Phosphoribosyl-AMP cyclohydrolase presents a surface on which charged side chains, mostly glutamates, lie among small nonpolar patches and exposed backbone. A binder must cover the nonpolar groups while compensating the polar ones for the water they lose. The nanobodies considered here have been neither made nor assayed, so their structures and binding effects are all predictions.

The target sequence is: MAFDPASLTFDANGLIPAVAQDHATGEVLMMAWMNAEAVARTVETGCVTYWSRSRQAFWVKGETSGHVQRLIELRIDCDRDCLLLLIEQEGPACHTNRRSCFYTALREGEERIILDPMV

The starting nanobody is: EVQLVESGGGLVQAGGSLRLSCAASGFTSSRRVEYWYRQAPGKEREWVAAILLNGSIKYADSVKGRFTISRDNSKNTVYLQMNSLKPEDTAVYYCNVGEWPSPLRAEYYWGQGTQVTVSS

Computed backbone of the complex, before any changes:
Amino acid sequence: MAFDPASLTFDANGLIPAVAQDHATGEVLMMAWMNAEAVARTVETGCVTYWSRSRQAFWVKGETSGHVQRLIELRIDCDRDCLLLLIEQEGPACHTNRRSCFYTALREGEERIILDPMV
Amino acid sequence: EVQLVESGGGLVQAGGSLRLSCAASGFTSSRRVEYWYRQAPGKEREWVAAILLNGSIKYADSVKGRFTISRDNSKNTVYLQMNSLKPEDTAVYYCNVGEWPSPLRAEYYWGQGTQVTVSS
């Protein structure tokens, strides 16, 4: 085993941000947080696991909705304090039923909704 | 070449059982994840059950206690035992397998699906 989650730079709360990106299209789908154990679970299972600060609990994205995020590759940024998760995921990644949680754009000084909920 | 072939679908009355099979060939690595997905008409494909890389088993909440995923390595086949079937389980069921032929990146493959229809 070459990779050790303890080698990452976690913030003062023991968390690291993780950005999920559609591996096929390049679309950024969401961002959430992981503690060291969530990172370990993600690598060990191939199924993305986040840490919920509000619930103080692990969270497998898509367990309830059926749209789990399957890990293709985990990448570490240059400062080792952010993760990029290349994933495969059917359907919406966002609880709003949208493909991406980044569905509000600031354009011409105004907020605009640029993604509709999926059917 | 990788091939996944599902079988065992059909028409069944509510409360009944079916066993789906996914026969696999052409994989070069034993490091695999196995999934069952399903797709009802007009909906996105959704996860049902999985055997993860570390061997742990997980189920979607809607099927817990009714469905069982298993694997027979000698036959290179993954199964989904579906009990207490409901009309809401009506869907095309897909086998999906992810493989790490190198330690760096997974590839995922889909079968063509098998129809399950649960009559009320």
């Amino acid at each position: 085993m070459a990779f050790d989650p303890a080698s990452l730079t976690f913030d003062a709360n023991g968390l690291i941000p993780a950005v999920a990106q559609d591996h096929a299209t390049g679309e950024v789908l969401m961002m959430a947080w992981m503690n060291a154990e969530a990172v370990a679970r993600t690598v060990e299972t191939g199924c993305v696991t986040y840490w919920s600060r509000s619930r103080q609990a692990f969270w497998v994205k898509g367990e309830t909705s059926g749209h789990v995020q399957r890990l293709i590759e985990l990448r570490i940024d240059c400062d080792r304090d952010c993760l990029l998760l290349l994933i495969e995921q059917e359907g919406p990644a966002c609880h709003t039923n949208r493909r991406s949680c980044f569905y509000t754009a600031l354009r011409e000084g105004e907020e605009r909704i640029i993604l509709d909920p999926m059917v | 070449e990788v091939q996944l072939v599902e079988s065992g679908g059909g028409l069944v009355q509510a409360g009944g059982s079916l066993r789906l099979s996914c026969a696999a060939s052409g994989f070069t690595s034993s490091r695999r994840v196995e999934y069952w997905y399903r797709q009802a008409p007009g909906k996105e494909r959704e996860w049902v059950a999985a055997i993860l890389l570390n061997g742990s088993i997980k189920y979607a909440d809607s099927v817990k206690g009714r469905f069982t995923i298993s694997r027979d390595n000698s036959k290179n086949t993954v199964y989904l035992q579906m009990n207490s079937l409901k009309p809401e389980d009506t869907a095309v069921y897909y086998c999906n397998v992810g493989e790490w032929p190198s330690p760096l990146r997974a590839e995922y493959y889909w079968g063509q699906g098998t129809q399950v229809t649960v009559s009320s």

Numbering runs sequentially along each chain and follows no antibody scheme. The nanobody meets the target with both its CDR loops and its framework. It serves as the first lead, and each mutant is built on and compared with the current lead.

The replacement L53E, in CDR2, is predicted to weaken binding greatly. The original leucine rests against target E44 and T45, with a hydrogen bond between its backbone and that of T45. The mutant cannot be placed reliably on the target, plausibly because its new carboxylate repels target E44.

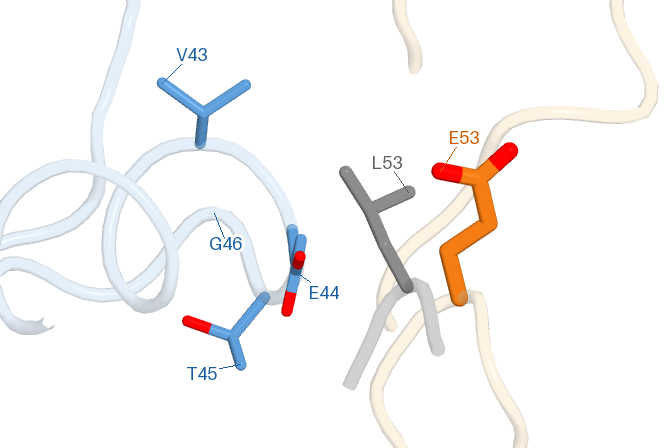
L53E is laid onto the lead's pose beside target V43, E44, T45 and G46, with the old side chain gray, the new one orange and target residues blue. The close-ups each come from a single predicted structure, whose polar contacts are dashed; a bond that most other predictions lack is treated as absent in the text.

Combining K58W in CDR2 with A106Y and Y108W in CDR3 gives a mutant far inferior by the score. In the lead, K58 forms a salt bridge with target E63, A106 pairs backbones with target I72, and Y108 lies over target R70 and I72. Larger rings may not fit here, but no dependable complex emerges to show which, if any, is obstructed.

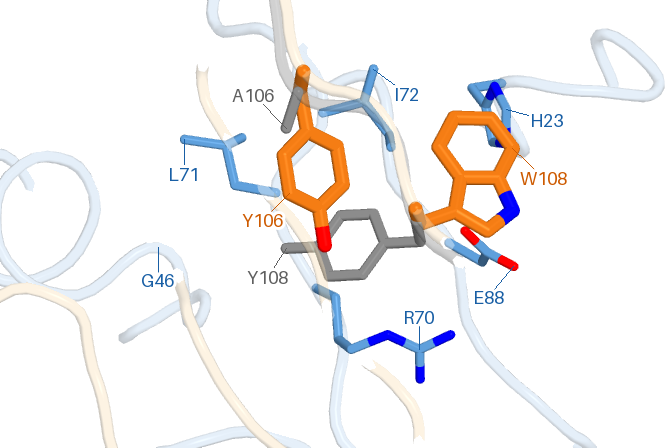
Y108W and A106Y are overlaid on the lead's pose near target R70, L71, I72 and E88.

With Y35T, L53S and R105W, one in each CDR, predicted affinity falls steeply. The first two shrink side chains that cover target R70 and T45, respectively. The third removes an arginine that lies on target I72 and pairs with target E73. Any of these losses could matter, and the mutant's position is uncertain.

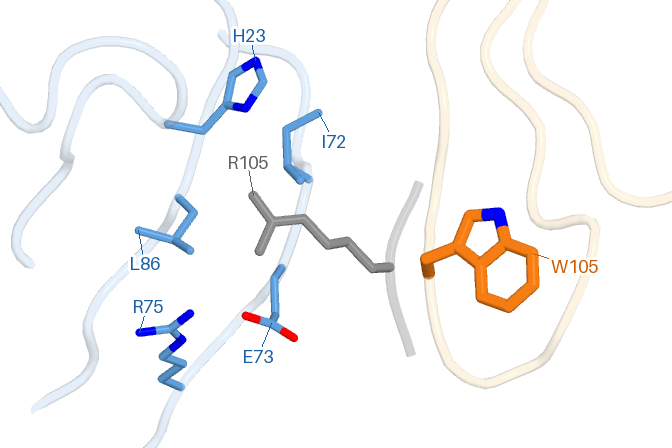
R105W is superimposed on the lead's pose near target I72, E73 and R75.

N54E in CDR2, together with L104Q and R105L in CDR3, is predicted to weaken binding severely, leaving no trustworthy pose. Binder N54 and L104 only graze the target. Leucine at 105 cannot keep the salt bridge to target E73, which is a reasonable suspect, although the effects cannot be separated.

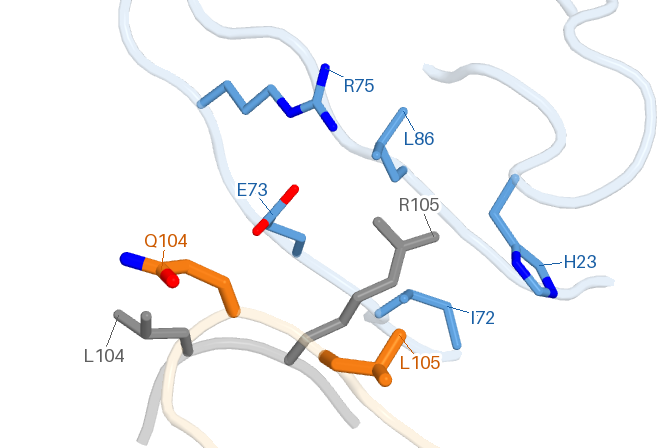
R105L and L104Q are placed on the lead's pose beside target I72, E73 and R75.

The L53V mutant is far inferior by the score, and its placement is unresolved. Valine adds no charge, so repulsion cannot explain every loss at this position. Being shorter and branched nearer the backbone, it may fail to reproduce leucine's fit against target E44 and T45.

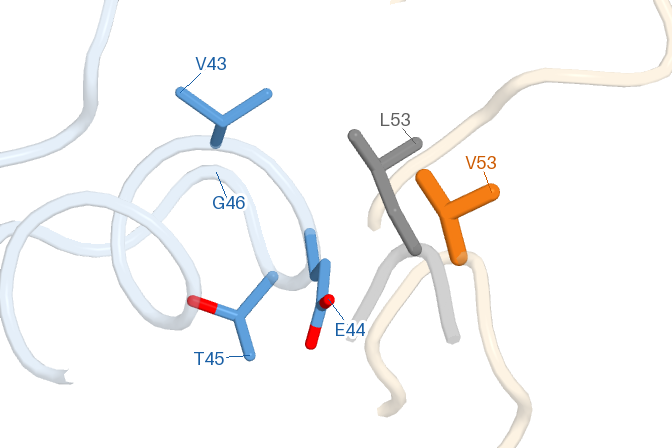
L53V is overlaid on the lead's pose beside target E44 and T45.

Predicted affinity also falls sharply with Y35N, in CDR1. The tyrosine ring lies against target R70, and aromatic faces generally suit arginine's flat, positive guanidinium group. Asparagine offers no comparable surface, which may be why the mutant finds no convincing binding mode.

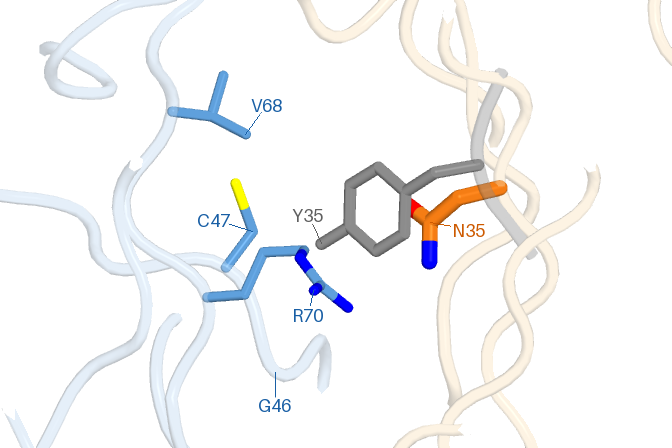
Y35N is shown with target G46, C47, V68 and R70.

Y108R is predicted to weaken binding by a wide margin. Besides covering target R70 and I72, the tyrosine hydrogen-bonds to the backbone of target L71. The new contacts cannot be assigned, but arginine would remove the ring and bring a like charge toward target R70.

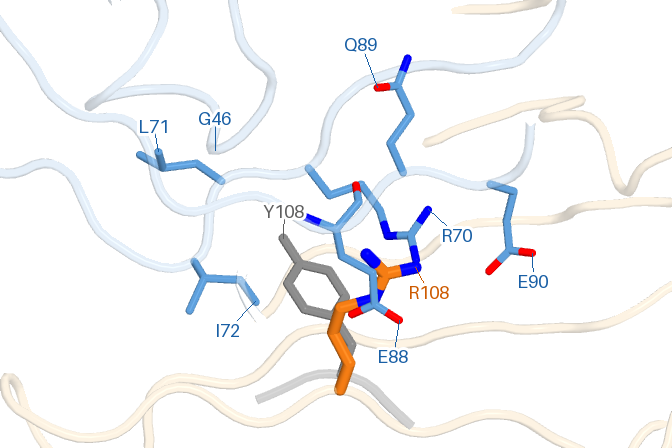
Y108R is laid onto the lead's pose among target R70, L71, I72 and E88.

The mutant carrying N54D and G55D in CDR2 and E107T in CDR3 is superior by the score. Binder D54 brushes target E44 and T45 just as asparagine does, and positions 55 and 107 make no lasting contact before or after. Binder Y108, however, gains packing against target L71 and E88. The benefit may therefore be indirect, through loop conformation, and cannot be credited to one replacement. All three pass into the current lead.

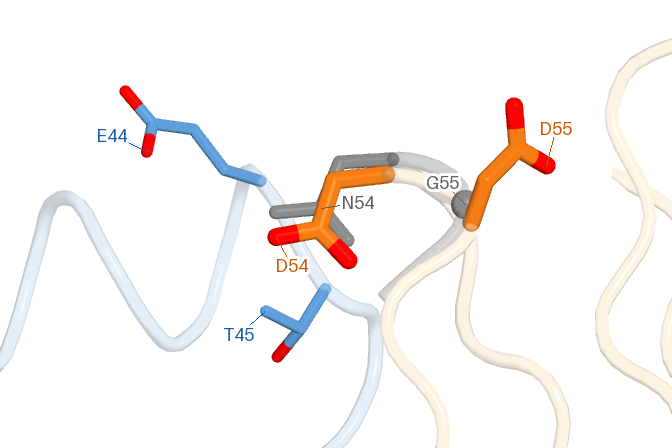
N54D and G55D are shown near target E44 and T45.

K58M is predicted to strengthen binding. The salt bridge to target E63 gives way to nonpolar contact with target V60, while binder R45 loses a backbone hydrogen bond to target H67. An exposed ion pair often contributes little because water solvates both partners well, so covering a valine with flexible methionine may be worth more. M58 is carried forward in the current lead.

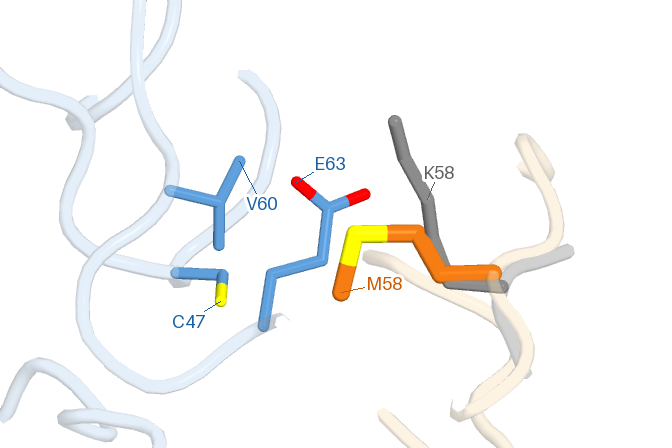
K58M is shown with target C47, V60 and E63.

With L52I, in CDR2, predicted affinity falls a long way. The leucine sits against target T45 and C47, whereas its isomer yields no reliable complex. Since size and hydrophobicity hardly change, the position of the branch probably matters, either for packing or for the local backbone.

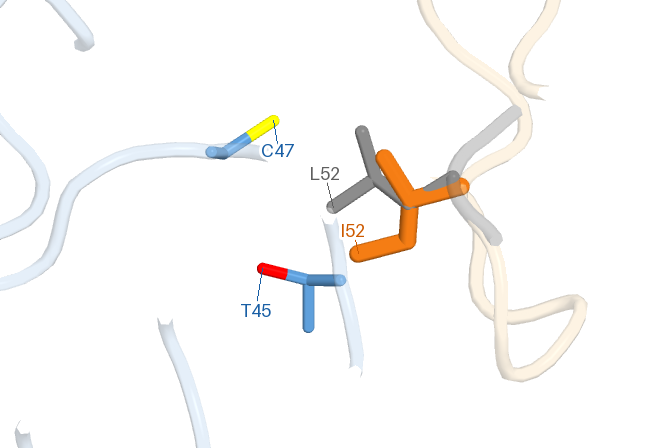
L52I is shown beside target T45 and C47.

The combination of L53H, N96D and R105Q is far inferior by the score. In the current lead, N96 of CDR3 touches and hydrogen-bonds to target R70. Aspartate could in principle pair with that arginine, but the mutant also gives up leucine at 53 and the salt bridge to target E73. With its pose undetermined as well, N96D cannot be judged alone.

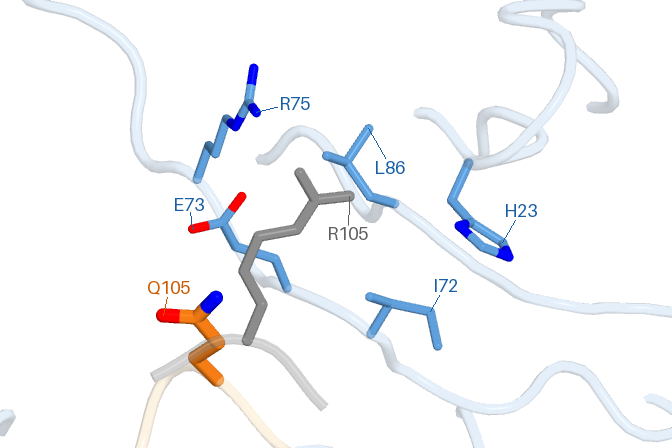
R105Q is shown with target I72, E73 and R75.

Together, S56T and M58R in CDR2 and W100F in CDR3 are predicted to weaken binding greatly. Position 56 loses its faint contact with target T45, and R58 trades packing on target V60 for a salt bridge to target E63. Where W100 rests on target L71, the smaller phenylalanine only skims target G46 and L71. Binder E44 also comes near the like charge of target E90. Lost nonpolar contact is a plausible cause, consistent with the K58M result.

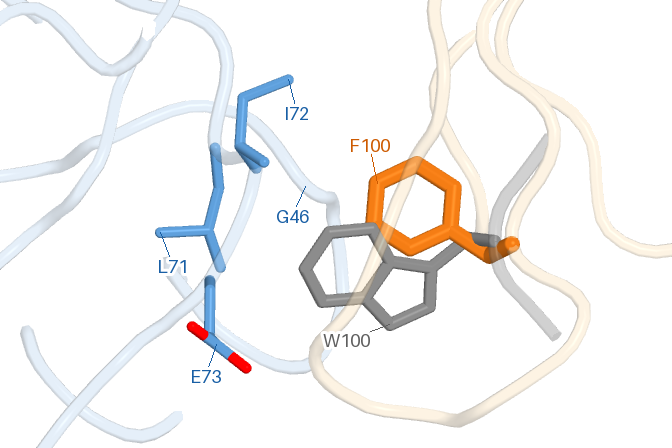
W100F is shown near target G46, L71 and I72.

D54Y makes predicted affinity fall steeply, and the mutant has no well-defined pose. The aspartate scarcely reaches target E44 and T45, so its contacts do not explain the loss. Perhaps the CDR2 loop accommodates a bulky ring poorly here.

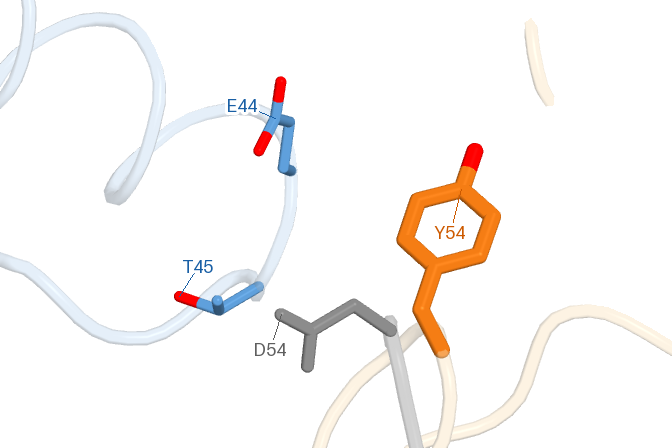
D54Y is shown beside target E44 and T45.

A mutant with Y35K, W100H and Y108S proves far inferior by the score. The three original aromatic side chains collectively cover target R70, L71, I72 and E88. No secure model of the mutant complex results, but it would presumably lose much of that cover and put a lysine near target R70.

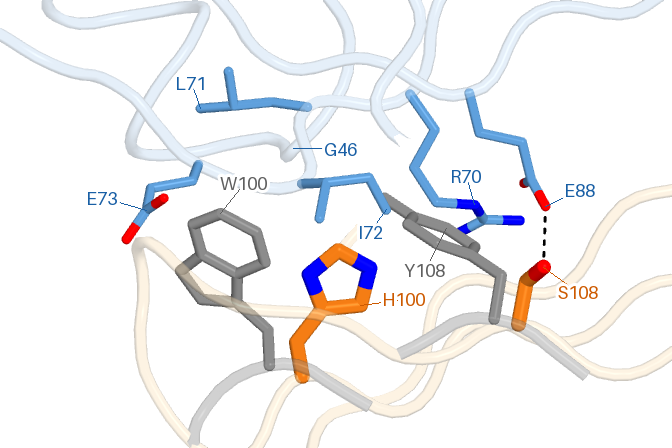
Y108S and W100H are shown among target R70, L71, I72 and E88.

A106S is predicted to weaken binding. Serine keeps the backbone pairing with target I72 and adds a hydrogen bond to the backbone of target L71. However, alanine's packing on I72 disappears, as does that of binder Y108 on L71. The new bond apparently does not repay the lost packing and the cost of desolvating a hydroxyl.

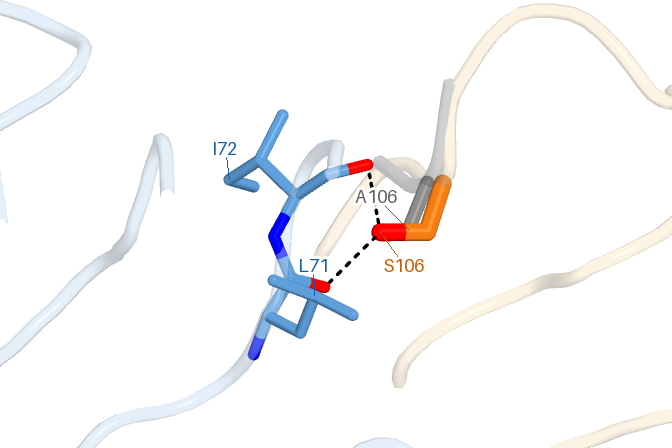
A106S is shown with target L71 and I72.

When L52A, L53Y and S56A are combined in CDR2, predicted affinity falls sharply. All three original residues lie by target T45, the leucines closely and the serine only lightly. The mutant's orientation is unclear, though a gap at 52 and excess bulk at 53 would fit the earlier sensitivity of both positions to shape.

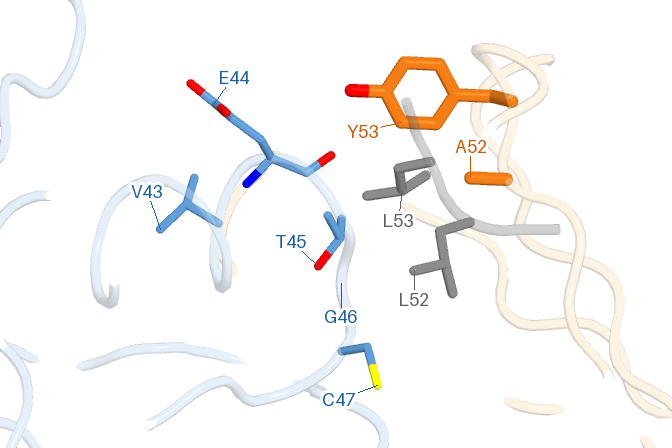
L53Y and L52A are superimposed on the lead's pose near target E44, T45 and C47.

V33P, in CDR1, is inferior by the score. Valine makes glancing contact with target T45, and proline makes none that persists. So small a change hardly explains the result, and proline's constraint on the backbone may contribute.

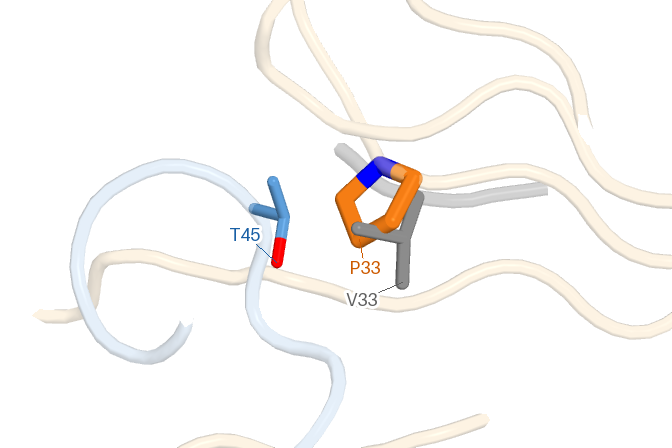
V33P is shown near target T45.

The best design thus carries N54D, G55D, K58M and E107T. It is far superior to the starting nanobody by the score, although its interface is predicted with only moderate confidence.

Its sequence is: EVQLVESGGGLVQAGGSLRLSCAASGFTSSRRVEYWYRQAPGKEREWVAAILLDDSIMYADSVKGRFTISRDNSKNTVYLQMNSLKPEDTAVYYCNVGEWPSPLRATYYWGQGTQVTVSS

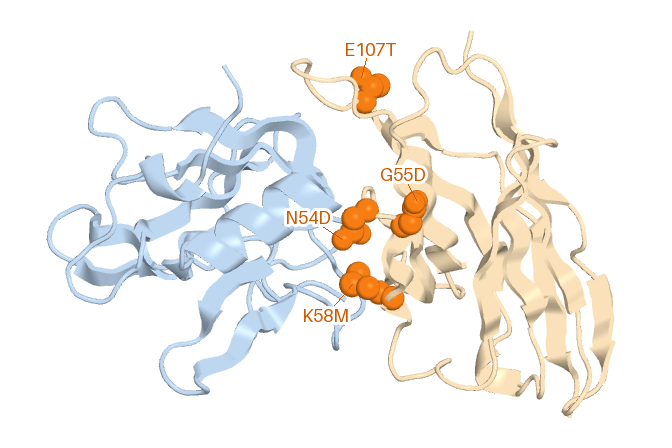
The final complex is shown with the target pale blue, the binder pale orange and the side chains that differ from the start as orange spheres.

For this target, the predictions favor a binder that covers the strand from R70 to E73. The nanobody does so with aromatic rings at 35, 37, 100 and 108, a hydrogen-bonding N96, a small nonpolar A106, and R105 opposite target E73. Of these, only Y35, A106 and Y108 are supported by single replacements. Framework residues 44 to 47 and W110, never varied, extend the interface toward target G66 and E90.

In CDR2, the predictions favor leucine at both 52 and 53, against target T45, and methionine over lysine at 58, against target V60. Binder D54, D55 and T107 are favored as a group. The changes to avoid are beta-branched substitutes for the two leucines, loss of the rings at 35 or 108, tyrosine at 54, proline at 33, and a hydroxyl at 106 that gains a hydrogen bond at the expense of packing.